Client: The target is bacterial L-rhamnose mutarotase: MSLEVVAFKMQLNPGQSAEYKRRHDDIWPELSQALRDAGVIDYSIHLDDETNTLFAVMKRKTNHGLDELSNTDLMQRWWAHMADIMQTNPDNVPISTPLTNLFEL
The starting nanobody is: QVQLQESGGGLVQPGGSLRLSCAASGFTLSTYTMSWVRQAPGEGREWVSGIYPPFGGTDYADSVKGRFTIARDNVKNTLYLLMDSLKSDDTAVYYCAKILTTEGYRDLSRIDSWGQGTQVTVSS

Computed backbone of the complex, before any changes:
Amino acid sequence: MSLEVVAFKMQLNPGQSAEYKRRHDDIWPELSQALRDAGVIDYSIHLDDETNTLFAVMKRKTNHGLDELSNTDLMQRWWAHMADIMQTNPDNVPISTPLTNLFEL
Amino acid sequence: QVQLQESGGGLVQPGGSLRLSCAASGFTLSTYTMSWVRQAPGEGREWVSGIYPPFGGTDYADSVKGRFTIARDNVKNTLYLLMDSLKSDDTAVYYCAKILTTEGYRDLSRIDSWGQGTQVTVSS
């Protein structure tokens, strides 16, 4: 099984860190399962409080199913659920920028 | 070095089908917004379709919706455009494009890298 680690950044609206955490602590079980079924192995999201920048790091199968997941009603409902507290495109998908992988132990 | 190489173009009759391919090297295709853009002779560039991270949502120009399908093979690091029900208006050079951020993914000014293009000709 071939695995890859990807990282990207997103932008949280000011003052929303506690709410962001609460919503993810209450992540829908169906969404959590769908991410694992799509091939996500590990996924963590970290906040730089000074800039409100969210840093996400994800380990996943190289033949992951995330492209297909993004077109589901489930994923679109989650994005809509989160859109009021972060920067998104008009379709509620979070604005994201990939980060360069420089080192893995 | 980032490289994008399109292939699969050709001459086809109206109503026909083609599959375009874009082989990517120098970056992991699944981490970026990827688009197909086309340019008809004497025309400006037209955004056709996009697929975007982190979870690969897809979108299409109204002129191709329902006829074209964007896809990618993450193992082969290759982007595809499946074109069905081709019309003479689809005649163009088709380019594969890499975009740095998901903001404004239809905006051609956001394109970081282009391929050389592949010619699609639909003749009646």

Consultant: All structures and binding outcomes here are computed, not measured.

Client: Numbering each chain sequentially, what does the nanobody mutant T31→Y + F55→G + T102→Y do?

Consultant: T31 touches target V6, F55 fills a hydrophobic target pocket including L35, M58, L66 and W79, and T102 hydrogen-bonds to target N89, P94 and S96. The mutant is expected to be a weaker binder. No reliable pose emerges; emptying the pocket may contribute.

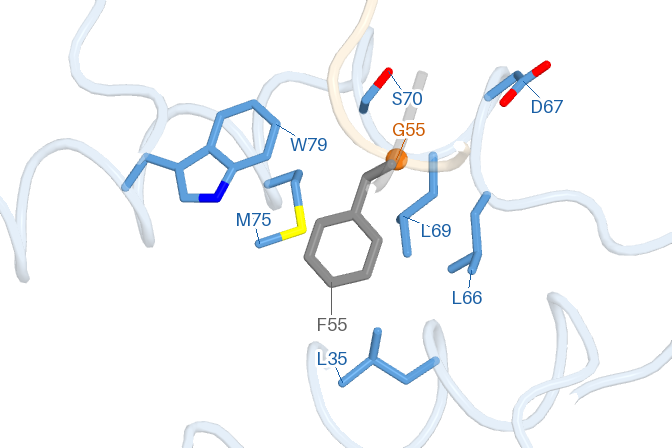
F55→G overlaid on the earlier pose near target L35, L66 and W79, with old side chain gray, new orange and target blue. Only one of the repeated predictions is pictured each time, with dashes for its possible hydrogen bonds; some don't hold up in repeat predictions, and the text doesn't count them.

Client: What about G57→M in CDR2?

Consultant: G57's backbone hydrogen-bonds to target S70. Predicted binding is essentially unchanged. Methionine trades that bond for contact with target V93, perhaps an even exchange. The start remains the running best.

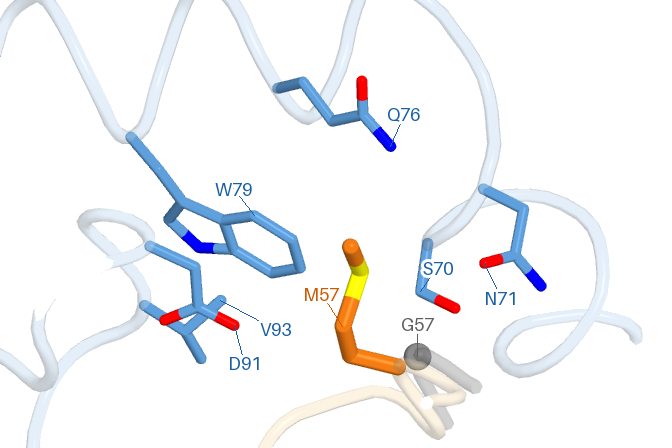
G57→M near target S70 and V93.

Client: And S30→T + Y52→R + T101→V?

Consultant: All three form hydrogen bonds: S30 to target R60, Y52 to target D91, T101 to target S96 and T97. The calculation is indifferent, so none is kept. T30 retains its bond, R52 forms a salt bridge with D91, and V101 loses its bonds. These effects may cancel.

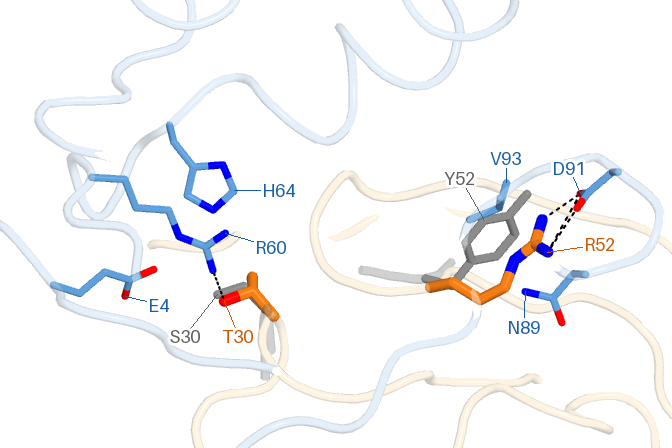
Y52→R and S30→T near target R60, D91 and V93.

Client: How does T31→W + Y52→K + T58→E fare?

Consultant: T31 meets target V6, Y52 contacts target D91 and V93, and T58 grazes target N71. The calculation disfavors this mutant. Without a trustworthy pose, no single mutation can be blamed.

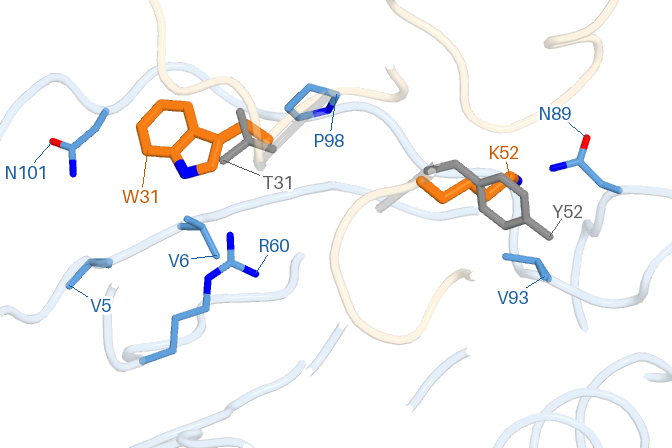
T31→W and Y52→K overlaid on the earlier pose near target V6 and V93.

Client: What does T102→M do in CDR3?

Consultant: T102 hydrogen-bonds to target N89 and the backbone of target P94 and S96. This is a predicted loss. The pose is uncertain, but methionine lacks a hydroxyl and may be too long to sit against that backbone.

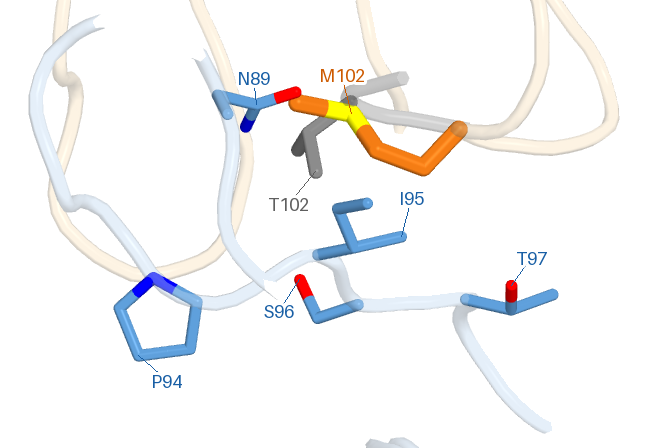
T102→M near target N89, P94 and S96.

Client: And Y52→W + F55→L + E103→D?

Consultant: Y52 bonds to target D91, F55 occupies the pocket, and E103 rests against target I95. A weaker binder is expected. No dependable complex results; the shorter leucine and aspartate might reach their partners less well.

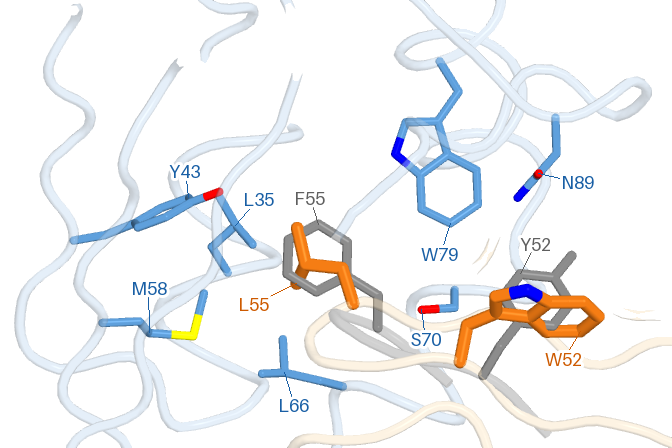
F55→L and Y52→W near target L35, M58, W79 and N89.

Client: What happens with G56→K?

Consultant: This CDR2 glycine's backbone bonds to target S70. Lysine is disfavored by the calculation. The nanobody cannot be placed reliably, so contacts offer no explanation.

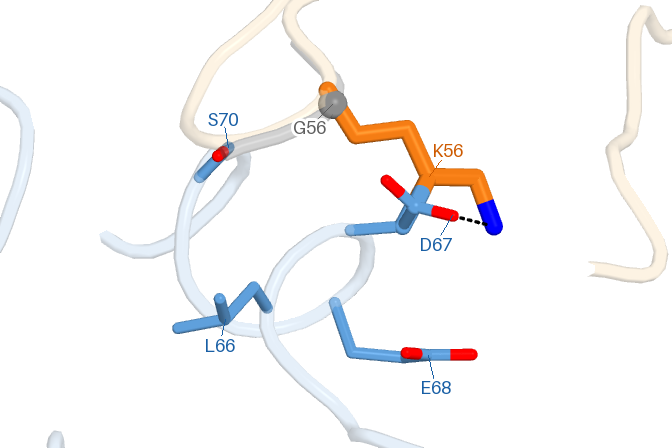
G56→K near target D67, E68 and S70.

Client: And E103→I?

Consultant: E103, in CDR3, lies against target I95. The result is a predicted loss. The pose is unresolved, though a hydrophobic neighbor apparently does not guarantee that a hydrophobic replacement suits.

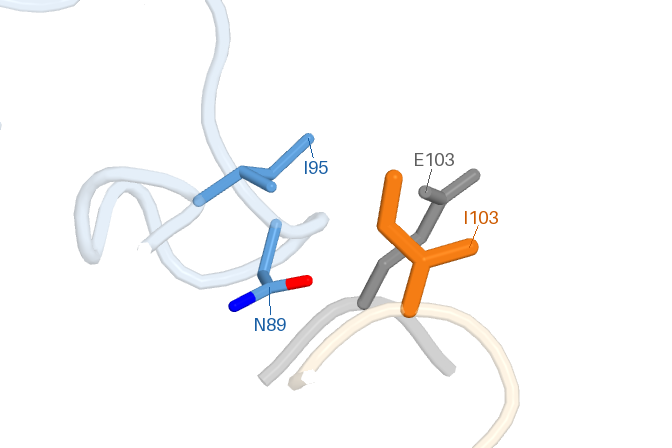
E103→I near target N89 and I95.

Client: What about Y52→R alone?

Consultant: Y52, in CDR2, hydrogen-bonds to target D91 and touches target V93. This mutant is expected to be a stronger binder and becomes the running best. Arginine keeps the V93 contact and forms a salt bridge with D91, so charge pairing probably helps. Earlier, S30→T, T101→V or both apparently masked this benefit.

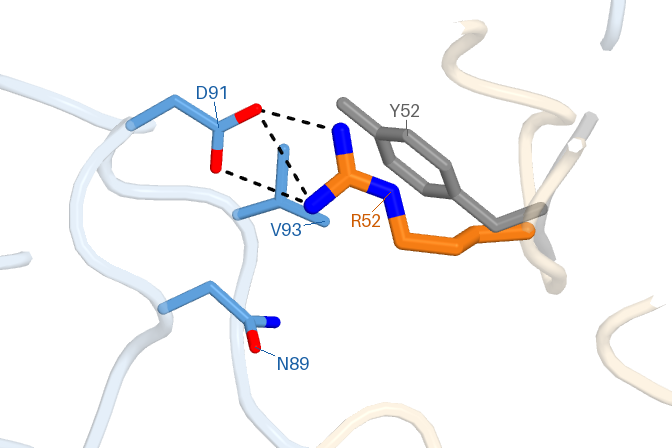
Y52→R near target N89, D91 and V93.

Client: From there, F55→R + G56→N + Y105→V?

Consultant: F55 sits in the pocket, G56 bonds to target S70, and CDR3's Y105 touches target N89. The predicted loss is large. No credible pose remains. Burying arginine's charge among hydrophobic residues is a plausible cost, though it is not isolated.

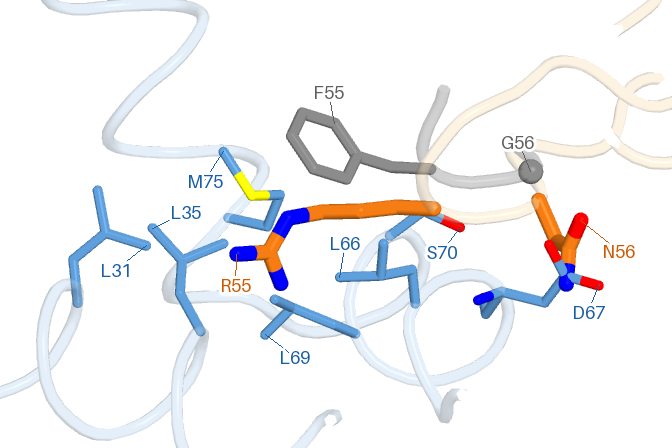
F55→R and G56→N overlaid on the earlier pose near target L35, L66 and S70.

Client: How about F55→W?

Consultant: F55 contacts target L35, M58, L66, M75 and W79, and its backbone bonds to target S70. The calculation disfavors tryptophan. It stays in the pocket and reaches target Y43, but loses M75 and the S70 bond. The larger ring may fit less comfortably.

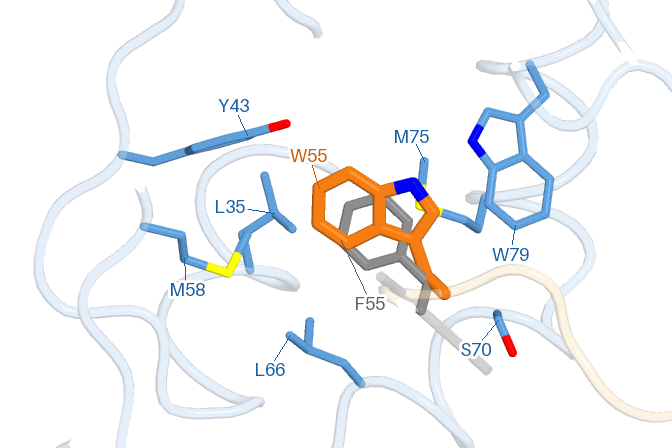
F55→W near target Y43, S70, M75 and W79.

Client: And T102→S?

Consultant: T102 bonds to target N89, P94 and S96. Serine brings a predicted gain and joins R52 in the running best. It keeps bonds to N89 and S96 but not P94, while new hydrogen bonds link binder R52 to N89 and binder P53 to S96. Dropping a methyl while keeping the hydroxyl may let the loops settle better.

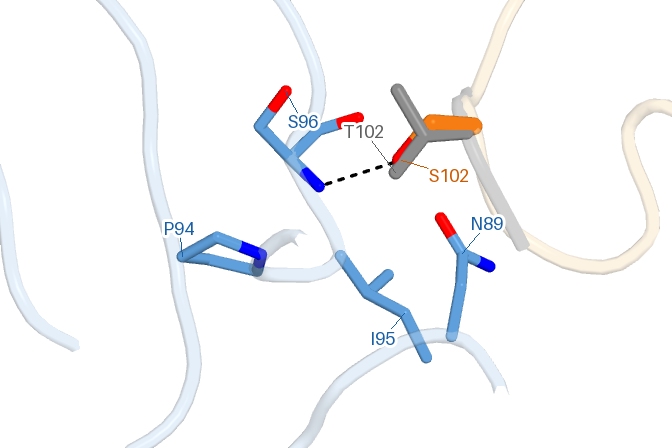
T102→S near target N89, P94 and S96.

Client: What does F55→W + L100→V + T101→N do?

Consultant: F55 fills the pocket, L100 brushes target T97 and P98, and T101 bonds to target S96 and T97. This is expected to be a weaker binder. W55 keeps the pocket contacts and S30 gains a bond to target E4, but N101 merely touches T97, and R52 loses its bond to target N89. Lost hydrogen bonds and ring size could both matter.

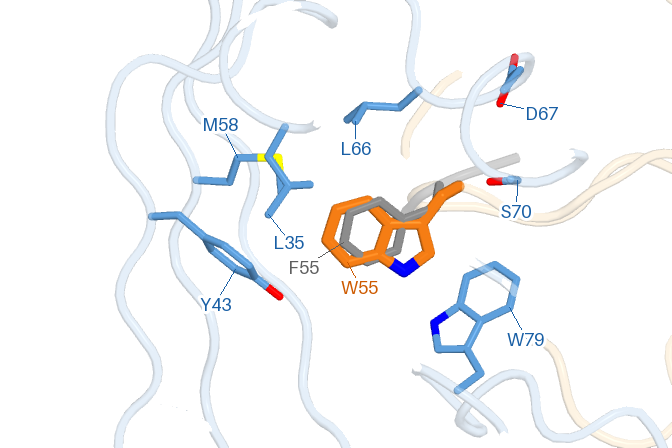
F55→W near target L35, Y43, M58 and W79.

Client: And I51→H + F55→M + G56→R?

Consultant: Within CDR2, I51 grazes target D67, F55 holds the pocket, and G56 bonds to target S70. The calculation strongly disfavors this combination. With no reliable placement, the cause stays unclear.

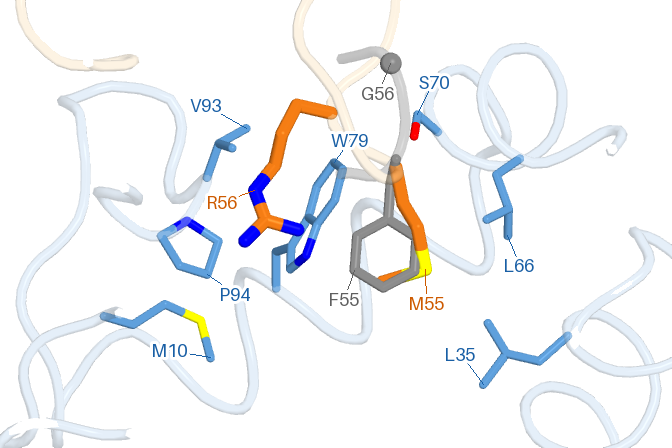
F55→M and G56→R near target L35, S70 and W79.

Client: What about G56→Y?

Consultant: Again, glycine supplies a backbone bond to target S70. A much weaker binder is expected. The pose is uncertain; perhaps this loop, as it stands, cannot accommodate a large side chain here.

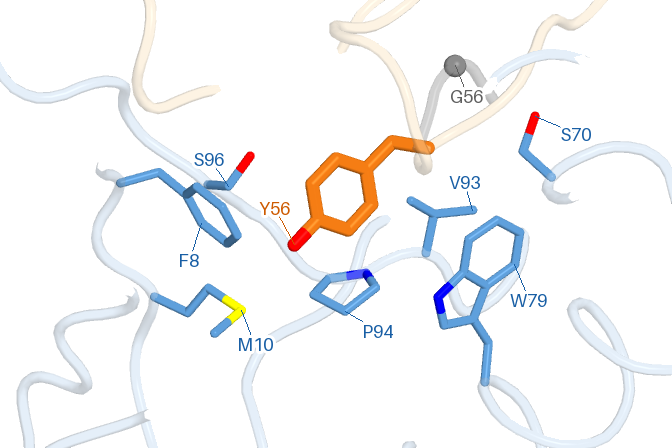
G56→Y near target F8, S70 and W79.

Client: And G56→Y + G57→M + I99→T?

Consultant: G56 bonds to target S70, G57 skims target S70 and W79, and CDR3's I99 has no consistent target contact. This gives a large predicted gain and becomes the running best. Y56 hydrogen-bonds to target R60 and lies against target H64 and D67, while M57 contacts target S70 and V93. Binder T31 picks up target P98, though S30's bond to R60 and some framework packing disappear.

Tyrosine alone was strongly disfavored and methionine was neutral in the starting design, so the mutations appear to cooperate. M57, T99 or both may help the loop accommodate the ring.

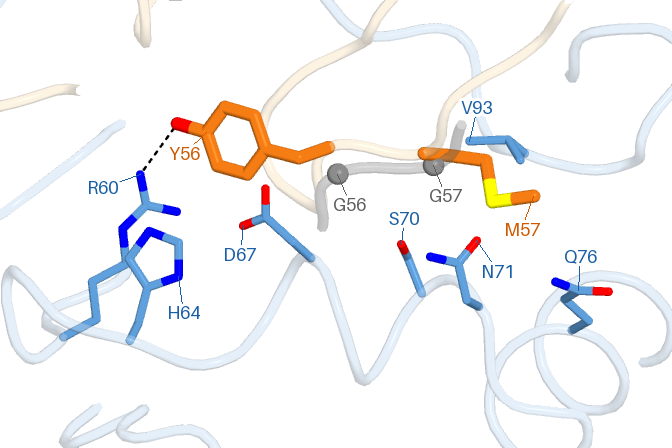
G56→Y and G57→M near target R60, H64, D67, S70 and V93.

Client: Which design is best overall?

Consultant: Y52→R + G56→Y + G57→M + I99→T + T102→S is expected to be a much stronger binder than the start: QVQLQESGGGLVQPGGSLRLSCAASGFTLSTYTMSWVRQAPGEGREWVSGIRPPFYMTDYADSVKGRFTIARDNVKNTLYLLMDSLKSDDTAVYYCAKTLTSEGYRDLSRIDSWGQGTQVTVSS

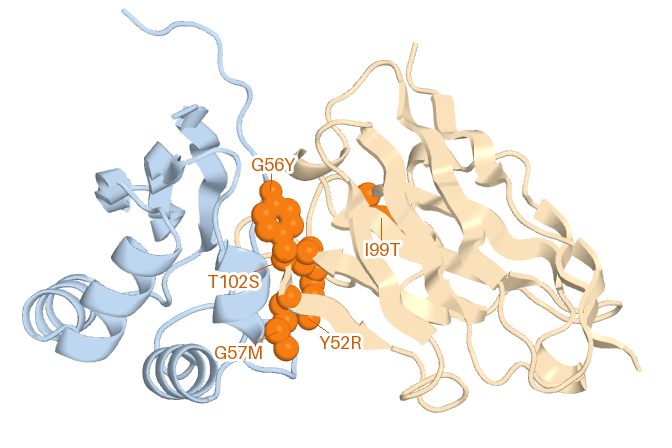
The final complex, target pale blue and binder pale orange, with changed side chains as orange spheres.

Client: What does this target want from a binder?

Consultant: In CDR2, the predictions favor phenylalanine at 55 for the hydrophobic pocket, arginine at 52 opposite target D91, and Y56 with M57, accompanied by CDR3's T99. In CDR3, they favor small hydroxyl side chains along the target backbone at S96: serine at 102 and probably threonine at 101. E103 is worth retaining against target I95.

They argue against replacing F55, even with tryptophan, against bulk at 102 or isoleucine at 103, and against a large residue at 56 without supporting mutations.